The target was the bacterial pre-16S rRNA-processing nuclease YqgF.

Target sequence: MIFIGIDPGVKTGYAVWCTDQKKLVEVKTIGITMAMDLVRYERDMRGDLLVIVEDARKRKYFKGENINAKAQGAGSVKRDCSIWEEFLKSLGIGYVMRAPRNTKTSEQYFKKMTRWTGRTSSHARDAALLVVGMKAQNNLLIKN

Starting minibinder: QELEELEEELEELEEAQDKLLAAFQKEFDKKDESGDDDGDDEEFDEIIEEFEDLQENILKMALEIKRRRQ

Modelled complex:
Amino acid sequence: MIFIGIDPGVKTGYAVWCTDQKKLVEVKTIGITMAMDLVRYERDMRGDLLVIVEDARKRKYFKGENINAKAQGAGSVKRDCSIWEEFLKSLGIGYVMRAPRNTKTSEQYFKKMTRWTGRTSSHARDAALLVVGMKAQNNLLIKN
Amino acid sequence: QELEELEEELEELEEAQDKLLAAFQKEFDKKDESGDDDGDDEEFDEIIEEFEDLQENILKMALEIKRRRQ
């Protein structure tokens, strides 16, 4: 089966982990509509996929930070996360919304960790780290 | 098992994975600054395995929470 990692935004992180090959087969940064088209394409071709979406709506802020400025800067990404969840739910695609990480990975560290050899943006790396190492699920998820 | 307890366990797993990733990034940066080190990568392989184990546990917990909410 495959796992698709999504880092929402105008520049969308898009990554595909193949459990049979035990490797990343796609790691790229693309537009949101292209990412949605690719997810639909993989659903049509396979029927055994799970989508993991980084959900900015789940982010927590530390006390003492400028909470209002950070929350305002995240508003459009939070809307994109809502749209992703609605898209996946309406199409019956199995998915999980996951809280964002605070840690950012460098490209060199990412390549060491994942054995990926291509160029990456931070968006693409964040998407890939949602799905790296996933095992096939014995109980196929019902898409509802 | 109460849904609230599962949510707390998921947050603990997510935090543990984030801390592991941060520690691993920091250790990688130290070795990179010290120059070419073709030494034993076995420690990195163990950390990667732990990261992937947490990834699987996070997924299973998140799926169970979602199932119960439905």

All structures and binding effects described here were predicted by a model, and experiments might show something different.

## Variant 1: D41E/Q55N

With D41E/Q55N the modelled interface improved, and this variant became the incumbent. Both positions lay on the binder's second helix. The longer Glu41 kept the salt bridge to target Lys112, while the shorter Asn55 kept the hydrogen bonds to target Arg98, Arg101 and the backbone of Leu129 and Val132. These preserved contacts did not explain the gain, although binder Gln25 also acquired a bond to the backbone of target Lys104.

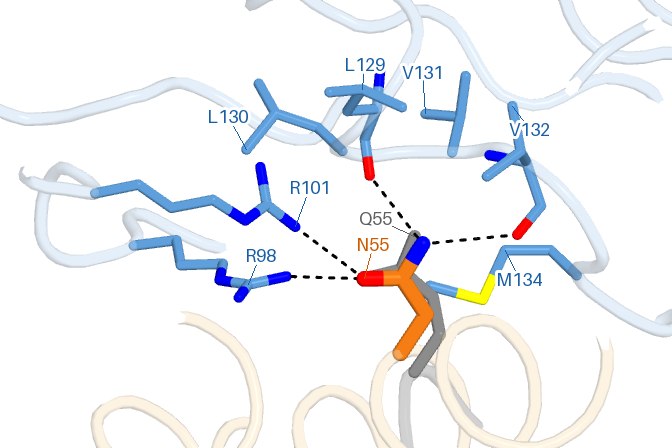
Q55N, with the old side chain in gray, the new one in orange, and target residues including Arg98, Arg101, Leu129 and Val132 in blue. Only one of the repeated predictions is pictured each time, with dashes for its possible hydrogen bonds; only those that persist from model to model count as bonds in the text.

## Variant 2: E14Q/Q70D

E14Q/Q70D scored below the incumbent and was dropped. On the binder's first helix, Gln14 turned a marginal contact into a hydrogen bond to the backbone of target Ala99. At the binder's C-terminus, Asp70 lost the glutamine's faint contact with target Lys143 and Asn144. The cause of the decline was unclear, but an added hydrogen bond did not guarantee a gain.

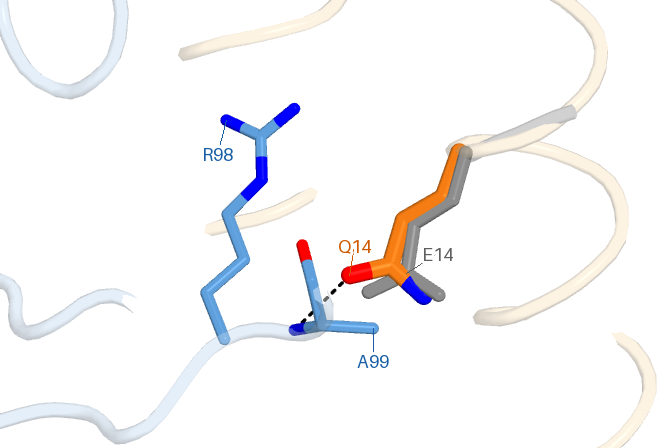
E14Q beside target Arg98 and Ala99.

## Variant 3: E11I/F51L

The predicted effect of E11I/F51L was negative. Binder Ile11 rested against target Lys60, which the glutamate had only grazed. On the second helix, Phe51 had packed against target Arg101, Met113, Leu129 and Val132, whereas leucine scarcely reached Met113. Binder Asn55 also lost its bond to Arg101. The smaller side chain probably left space that the ring had filled.

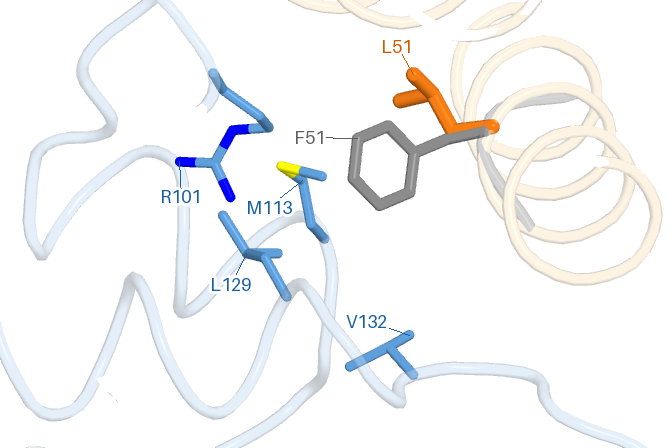
F51L with target Arg101, Met113, Leu129 and Val132.

## Variant 4: E11D/E14Q

E11D/E14Q underperformed in silico. Binder Asp11 formed a salt bridge with target Lys60, and Gln14 stayed at the fringe of target Arg98 and Ala99. The contacts offered no clear explanation. E14Q was shared with variant 2, which made it a suspect, though neither variant isolated it.

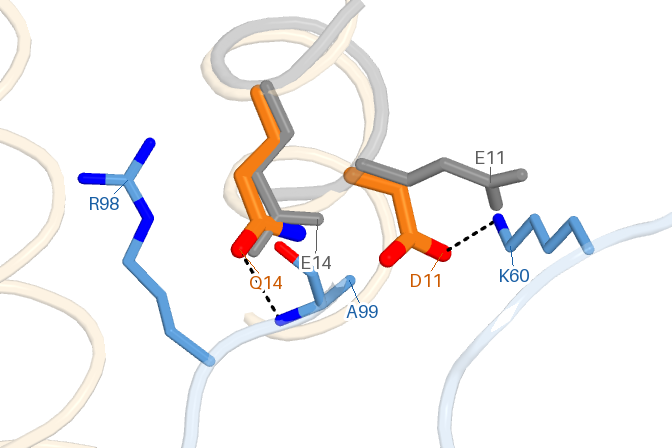
E11D and E14Q near target Lys60, Arg98 and Ala99.

## Variant 5: Q25L/I58N

The modelled interface deteriorated sharply with Q25L/I58N. On the first helix, Leu25 still lay against target Thr105 and Tyr109, but had no amide to bond with the backbone of Lys104 and Ser106. On the second, Asn58 gave up most of the isoleucine's packing against target Arg98, and binder Gln17 and Asn55 lost their bonds to that arginine. Either reversal of polarity could have been responsible.

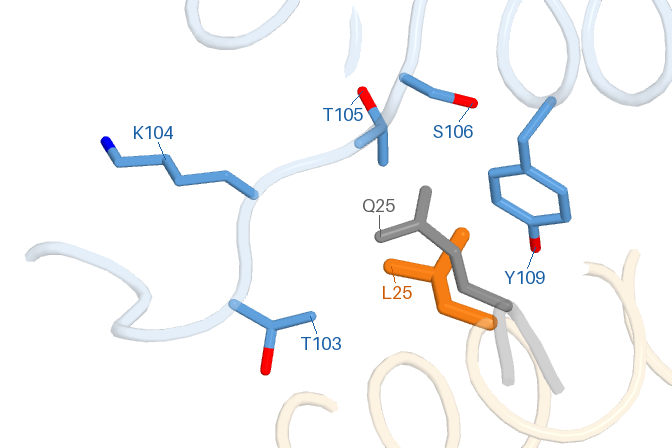
Q25L alongside target Thr103 to Ser106 and Tyr109.

## Variant 6: Q17E/F51L/A62E

Q17E/F51L/A62E scored far below the incumbent. Binder Glu17 and Glu62 formed salt bridges with target Arg101 and Arg98, respectively. However, Leu51 again lost the ring's packing, and binder Asn55 lost its bonds to target Arg101 and the backbone of Leu129 and Val132. Complementary charge apparently could not make up for a poorer fit in this region.

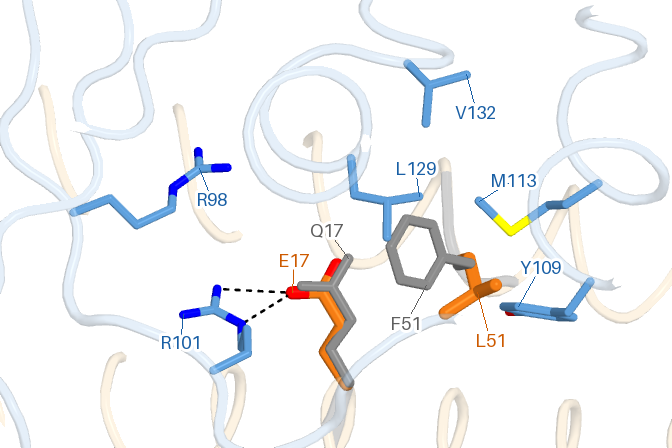
F51L and Q17E among target residues including Arg98, Arg101, Tyr109 and Met113.

## Variant 7: F24N/F28Y

F24N/F28Y outperformed the incumbent in silico and replaced it. On the first helix, Phe24 had only brushed target Tyr109, while Asn24 both packed against it and hydrogen-bonded to it. Binder Tyr28 preserved the aromatic packing on target Gln108, Tyr109 and Lys112, and added a hydroxyl suited to polar surroundings. Nearby, binder Leu21 gained contact with target Thr105, and binder Phe44 with target Met113. Neither substitution could be credited alone.

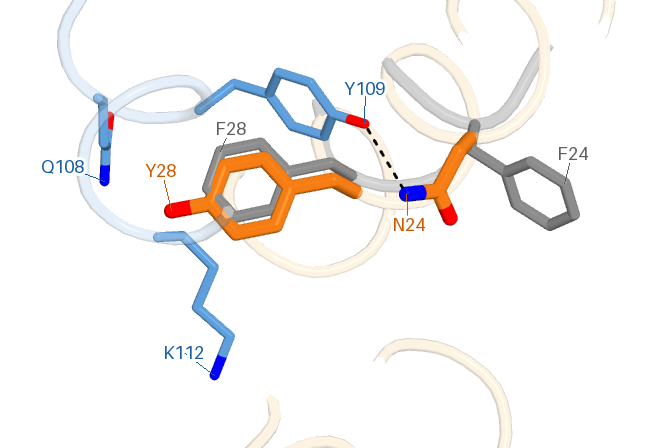
F24N and F28Y facing target Gln108, Tyr109 and Lys112.

## Variant 8: D29K/E56V/M61T

The predicted effect of D29K/E56V/M61T was positive, and all three substitutions were carried forward. On the second helix, Val56 exchanged the glutamate's hydrogen bonds to target Gln137 and the Lys135 backbone for packing on Met134. A nonpolar contact may have served better because it avoided stripping water from a charged group. Binder positions 29 and 61 had no lasting target contact before or after, but could have contributed indirectly.

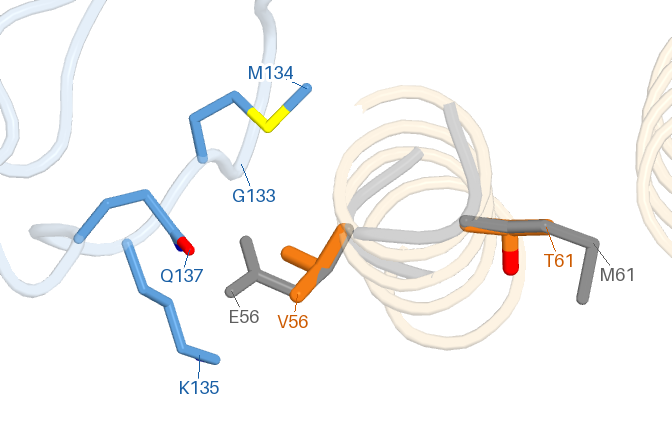
E56V and M61T with target Gly133, Met134, Lys135 and Gln137.

## Variant 9: F44W/V56L

F44W/V56L scored about level with the incumbent, which was retained. On the second helix, Trp44 kept contact with target Tyr109 and Lys112 but lost Met113, and Leu56 packed on target Lys135 instead of Met134. Binder Asn24 came away from Tyr109, while gains included a salt bridge from binder Asp45 to target Arg115. The larger side chains seemed to redistribute contacts without net benefit.

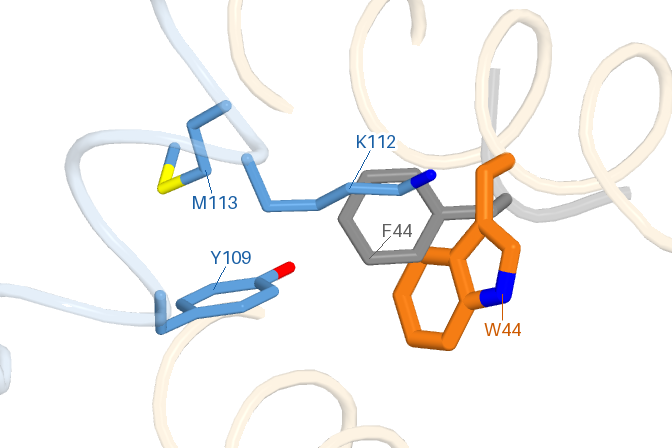
F44W next to target Tyr109, Lys112 and Met113.

## Variant 10: E14L/E52M

E14L/E52M had a roughly neutral predicted effect and was not kept. Binder Leu14 gained packing against target Arg98. On the second helix, Met52 lay against target Val132 and Gly133 just as glutamate had, suggesting that this contact did not require a charge.

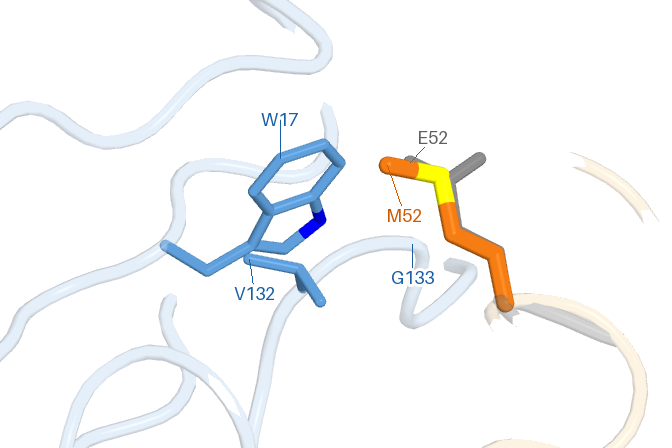
E52M with target Trp17, Val132 and Gly133.

## Variant 11: E11Y/E52T

With E11Y/E52T the modelled interface deteriorated. In the current incumbent, binder Glu11 formed a salt bridge with target Lys60, and tyrosine offered only packing in its place. Binder Thr52 kept the contacts with target Val132 and Gly133, although threonine is generally less favorable in a helix. Binder Leu21 also lost target Thr105 and Tyr109, and binder Asn24 lost its bond to Tyr109, so several causes were plausible.

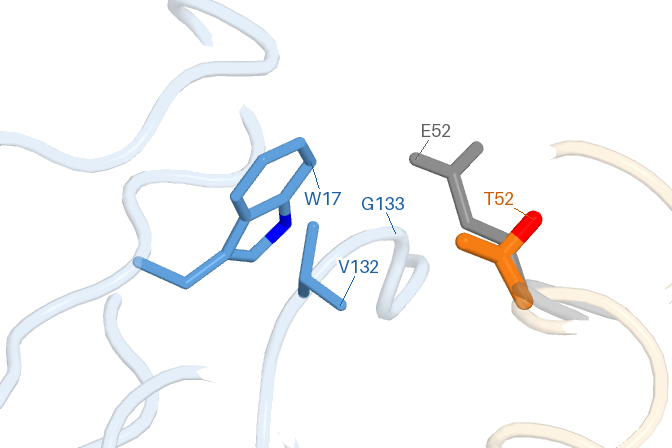
E52T beside target Trp17, Val132 and Gly133.

## Variant 12: D18L/L63E

The predicted effect of D18L/L63E was strongly negative. Binder Asp18 had tied the first helix to a target loop, bonding to the backbone of Asn102 and Thr103 and to the Thr103 side chain. Leucine kept only the packing on target Arg101. On the second helix, Glu63 left the hydrophobic patch of target Leu50 and Val96 and touched Leu141 instead. Each substitution probably mismatched its surroundings, one by removing a hydrogen-bond acceptor and the other by bringing charge to a nonpolar surface.

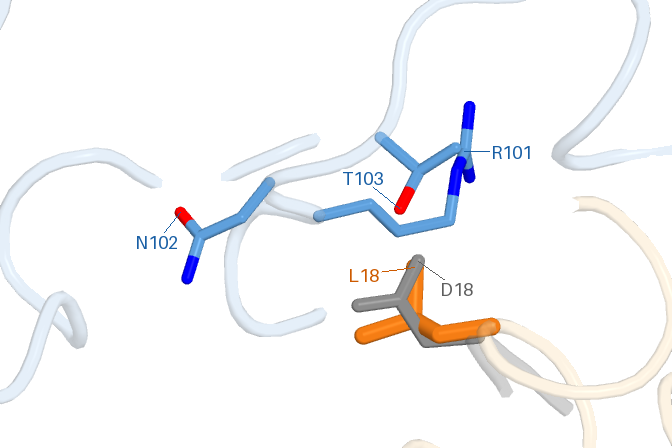
D18L against target Arg101, Asn102 and Thr103.

## Variant 13: E11D/E52M/K60N

E11D/E52M/K60N performed much like the incumbent in silico and did not replace it. Binder Asp11 preserved the salt bridge to target Lys60, and Met52 again packed on target Val132 and Gly133. The binder's own position 60 only skimmed target Gln137 with either side chain. Aspartate thus appeared tolerable at position 11, adding to the suspicion of E14Q in variant 4.

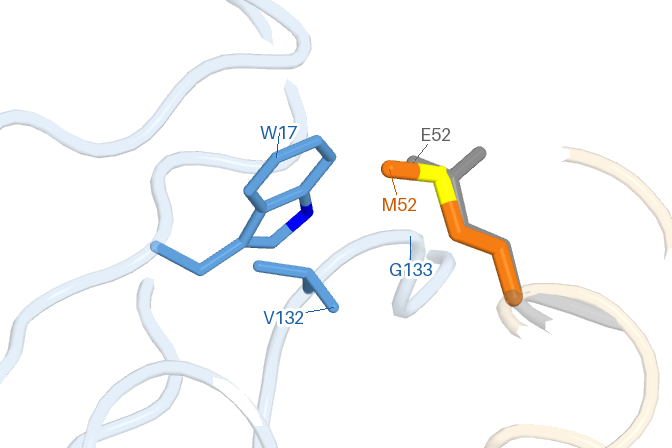
E52M near target Trp17, Val132 and Gly133.

## Variant 14: L59D/K66Y

L59D/K66Y scored below the incumbent. On the second helix, Leu59 had covered a largely hydrophobic surface formed by target Phe3, Leu50, Val96, Met134 and Gln137. Aspartate retained only Met134 and added a salt bridge to target Arg98. Binder Tyr66 lost the lysine's hydrogen bonds to target Asn144 and the Tyr95 backbone. The new ion pair presumably fell short of repaying these losses.

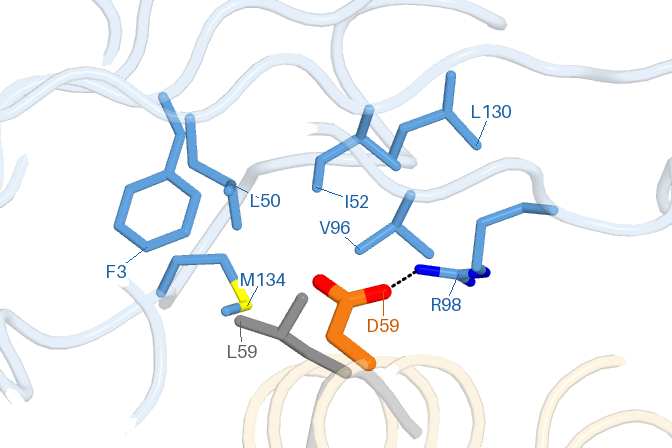
L59D among target residues including Phe3, Leu50, Val96, Arg98 and Met134.

## Variant 15: N55V/I58W

N55V/I58W underperformed the incumbent in silico. Binder Trp58 extended its packing beyond target Arg98 to Ile52, Val96 and Met134. Binder Val55 touched target Gly133 and Met134, but could not reproduce the asparagine's bonds to Arg98 and the backbone of Leu129 and Val132. That loss may have outweighed the added packing, or the bulky ring may have shifted the binder, whose Leu21 and Ala22 also lost some contacts.

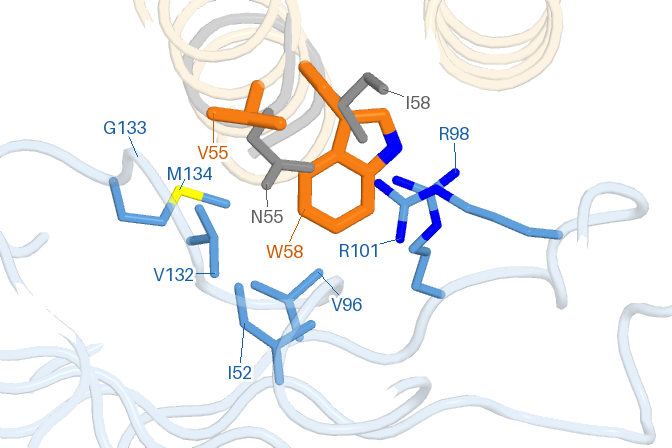
N55V and I58W with target residues including Ile52, Val96, Arg98, Val132 and Met134.

## Variant 16: E14L/E33K/A62S

The modelled interface held about steady with E14L/E33K/A62S, so the incumbent stayed. Binder Leu14 again packed against target Arg98 without evident benefit. Binder position 33 made no persistent target contact with either charge, and Ser62 sat against target Val96 as alanine had, consistent with their similar size.

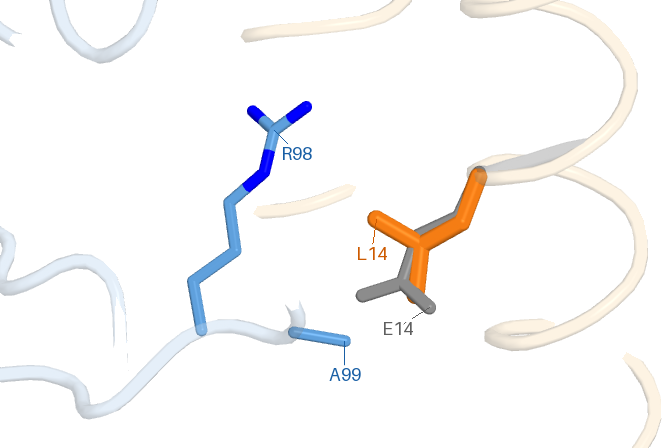
E14L beside target Arg98 and Ala99.

## Variant 17: E11Q/Q17E/Y28H

E11Q/Q17E/Y28H had a negative predicted effect. Binder Gln11 lost the salt bridge to target Lys60, and His28 lost the hydrogen bond and packing that Tyr28 made with target Gln108 in the incumbent. Binder Glu17 formed salt bridges with target Arg98 and Arg101 in place of neutral hydrogen bonds. As in variant 6, new ion pairs with the arginines accompanied a decline, though other substitutions could have caused it.

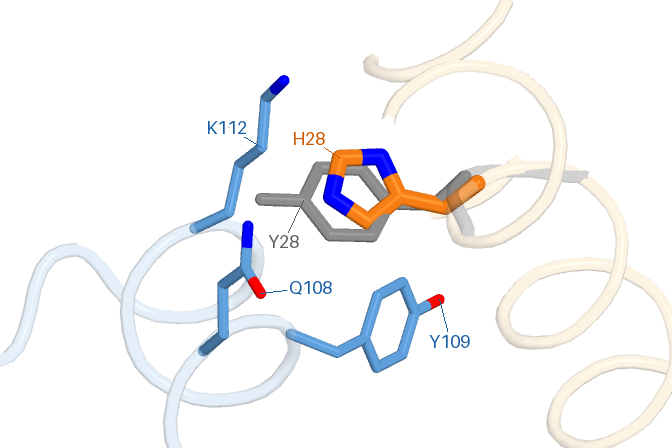
Y28H facing target Gln108, Tyr109 and Lys112.

## The resulting design

Variant 8 was the best overall. It carried F24N/F28Y/D29K/D41E/Q55N/E56V/M61T and scored far above the starting design, with a confidently predicted interface.

Final sequence: QELEELEEELEELEEAQDKLLAANQKEYKKKDESGDDDGDEEEFDEIIEEFEDLNVNILKTALEIKRRRQ

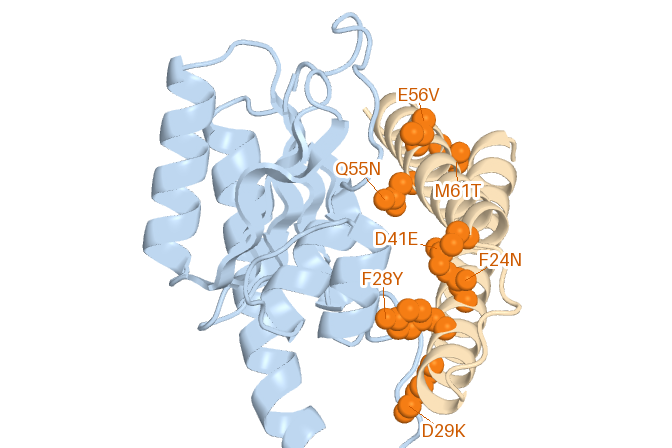
The final complex, with the target in pale blue, the binder in pale orange and the side chains that differed from the start as orange spheres.

## What the predictions favored

On the binder's first helix, the predictions favored polar groups placed to meet the target's loop: aspartate at 18 for Asn102 and Thr103, and glutamine at 25 for the backbone of Lys104 and Ser106. Glutamine at 17 served target Arg98 and Arg101, and an acidic residue at 11 paired with target Lys60. The target helix bearing Gln108, Tyr109, Lys112 and Met113 was met by nonpolar binder Leu21, Phe44 and Ile48, together with the polar groups of Asn24, Tyr28 and Glu41.

Further along the second helix, the preferred pattern was an aromatic ring at 51, an amide at 55 for the backbone of target Leu129 and Val132, and aliphatic side chains at 56, 58, 59 and 63 for the surface around target Leu50, Val96, Arg98 and Met134. A small residue at 62 and lysine at 66 completed it.

The changes to avoid, all inferred from combined substitutions, were nonpolar replacements at binder positions 18, 25 and 55, a smaller side chain at 51, and polar or acidic replacements at 58, 59 and 63. New salt bridges to target Arg98 or Arg101 did not rescue variants that gave up close packing or hydrogen bonds to the target's backbone.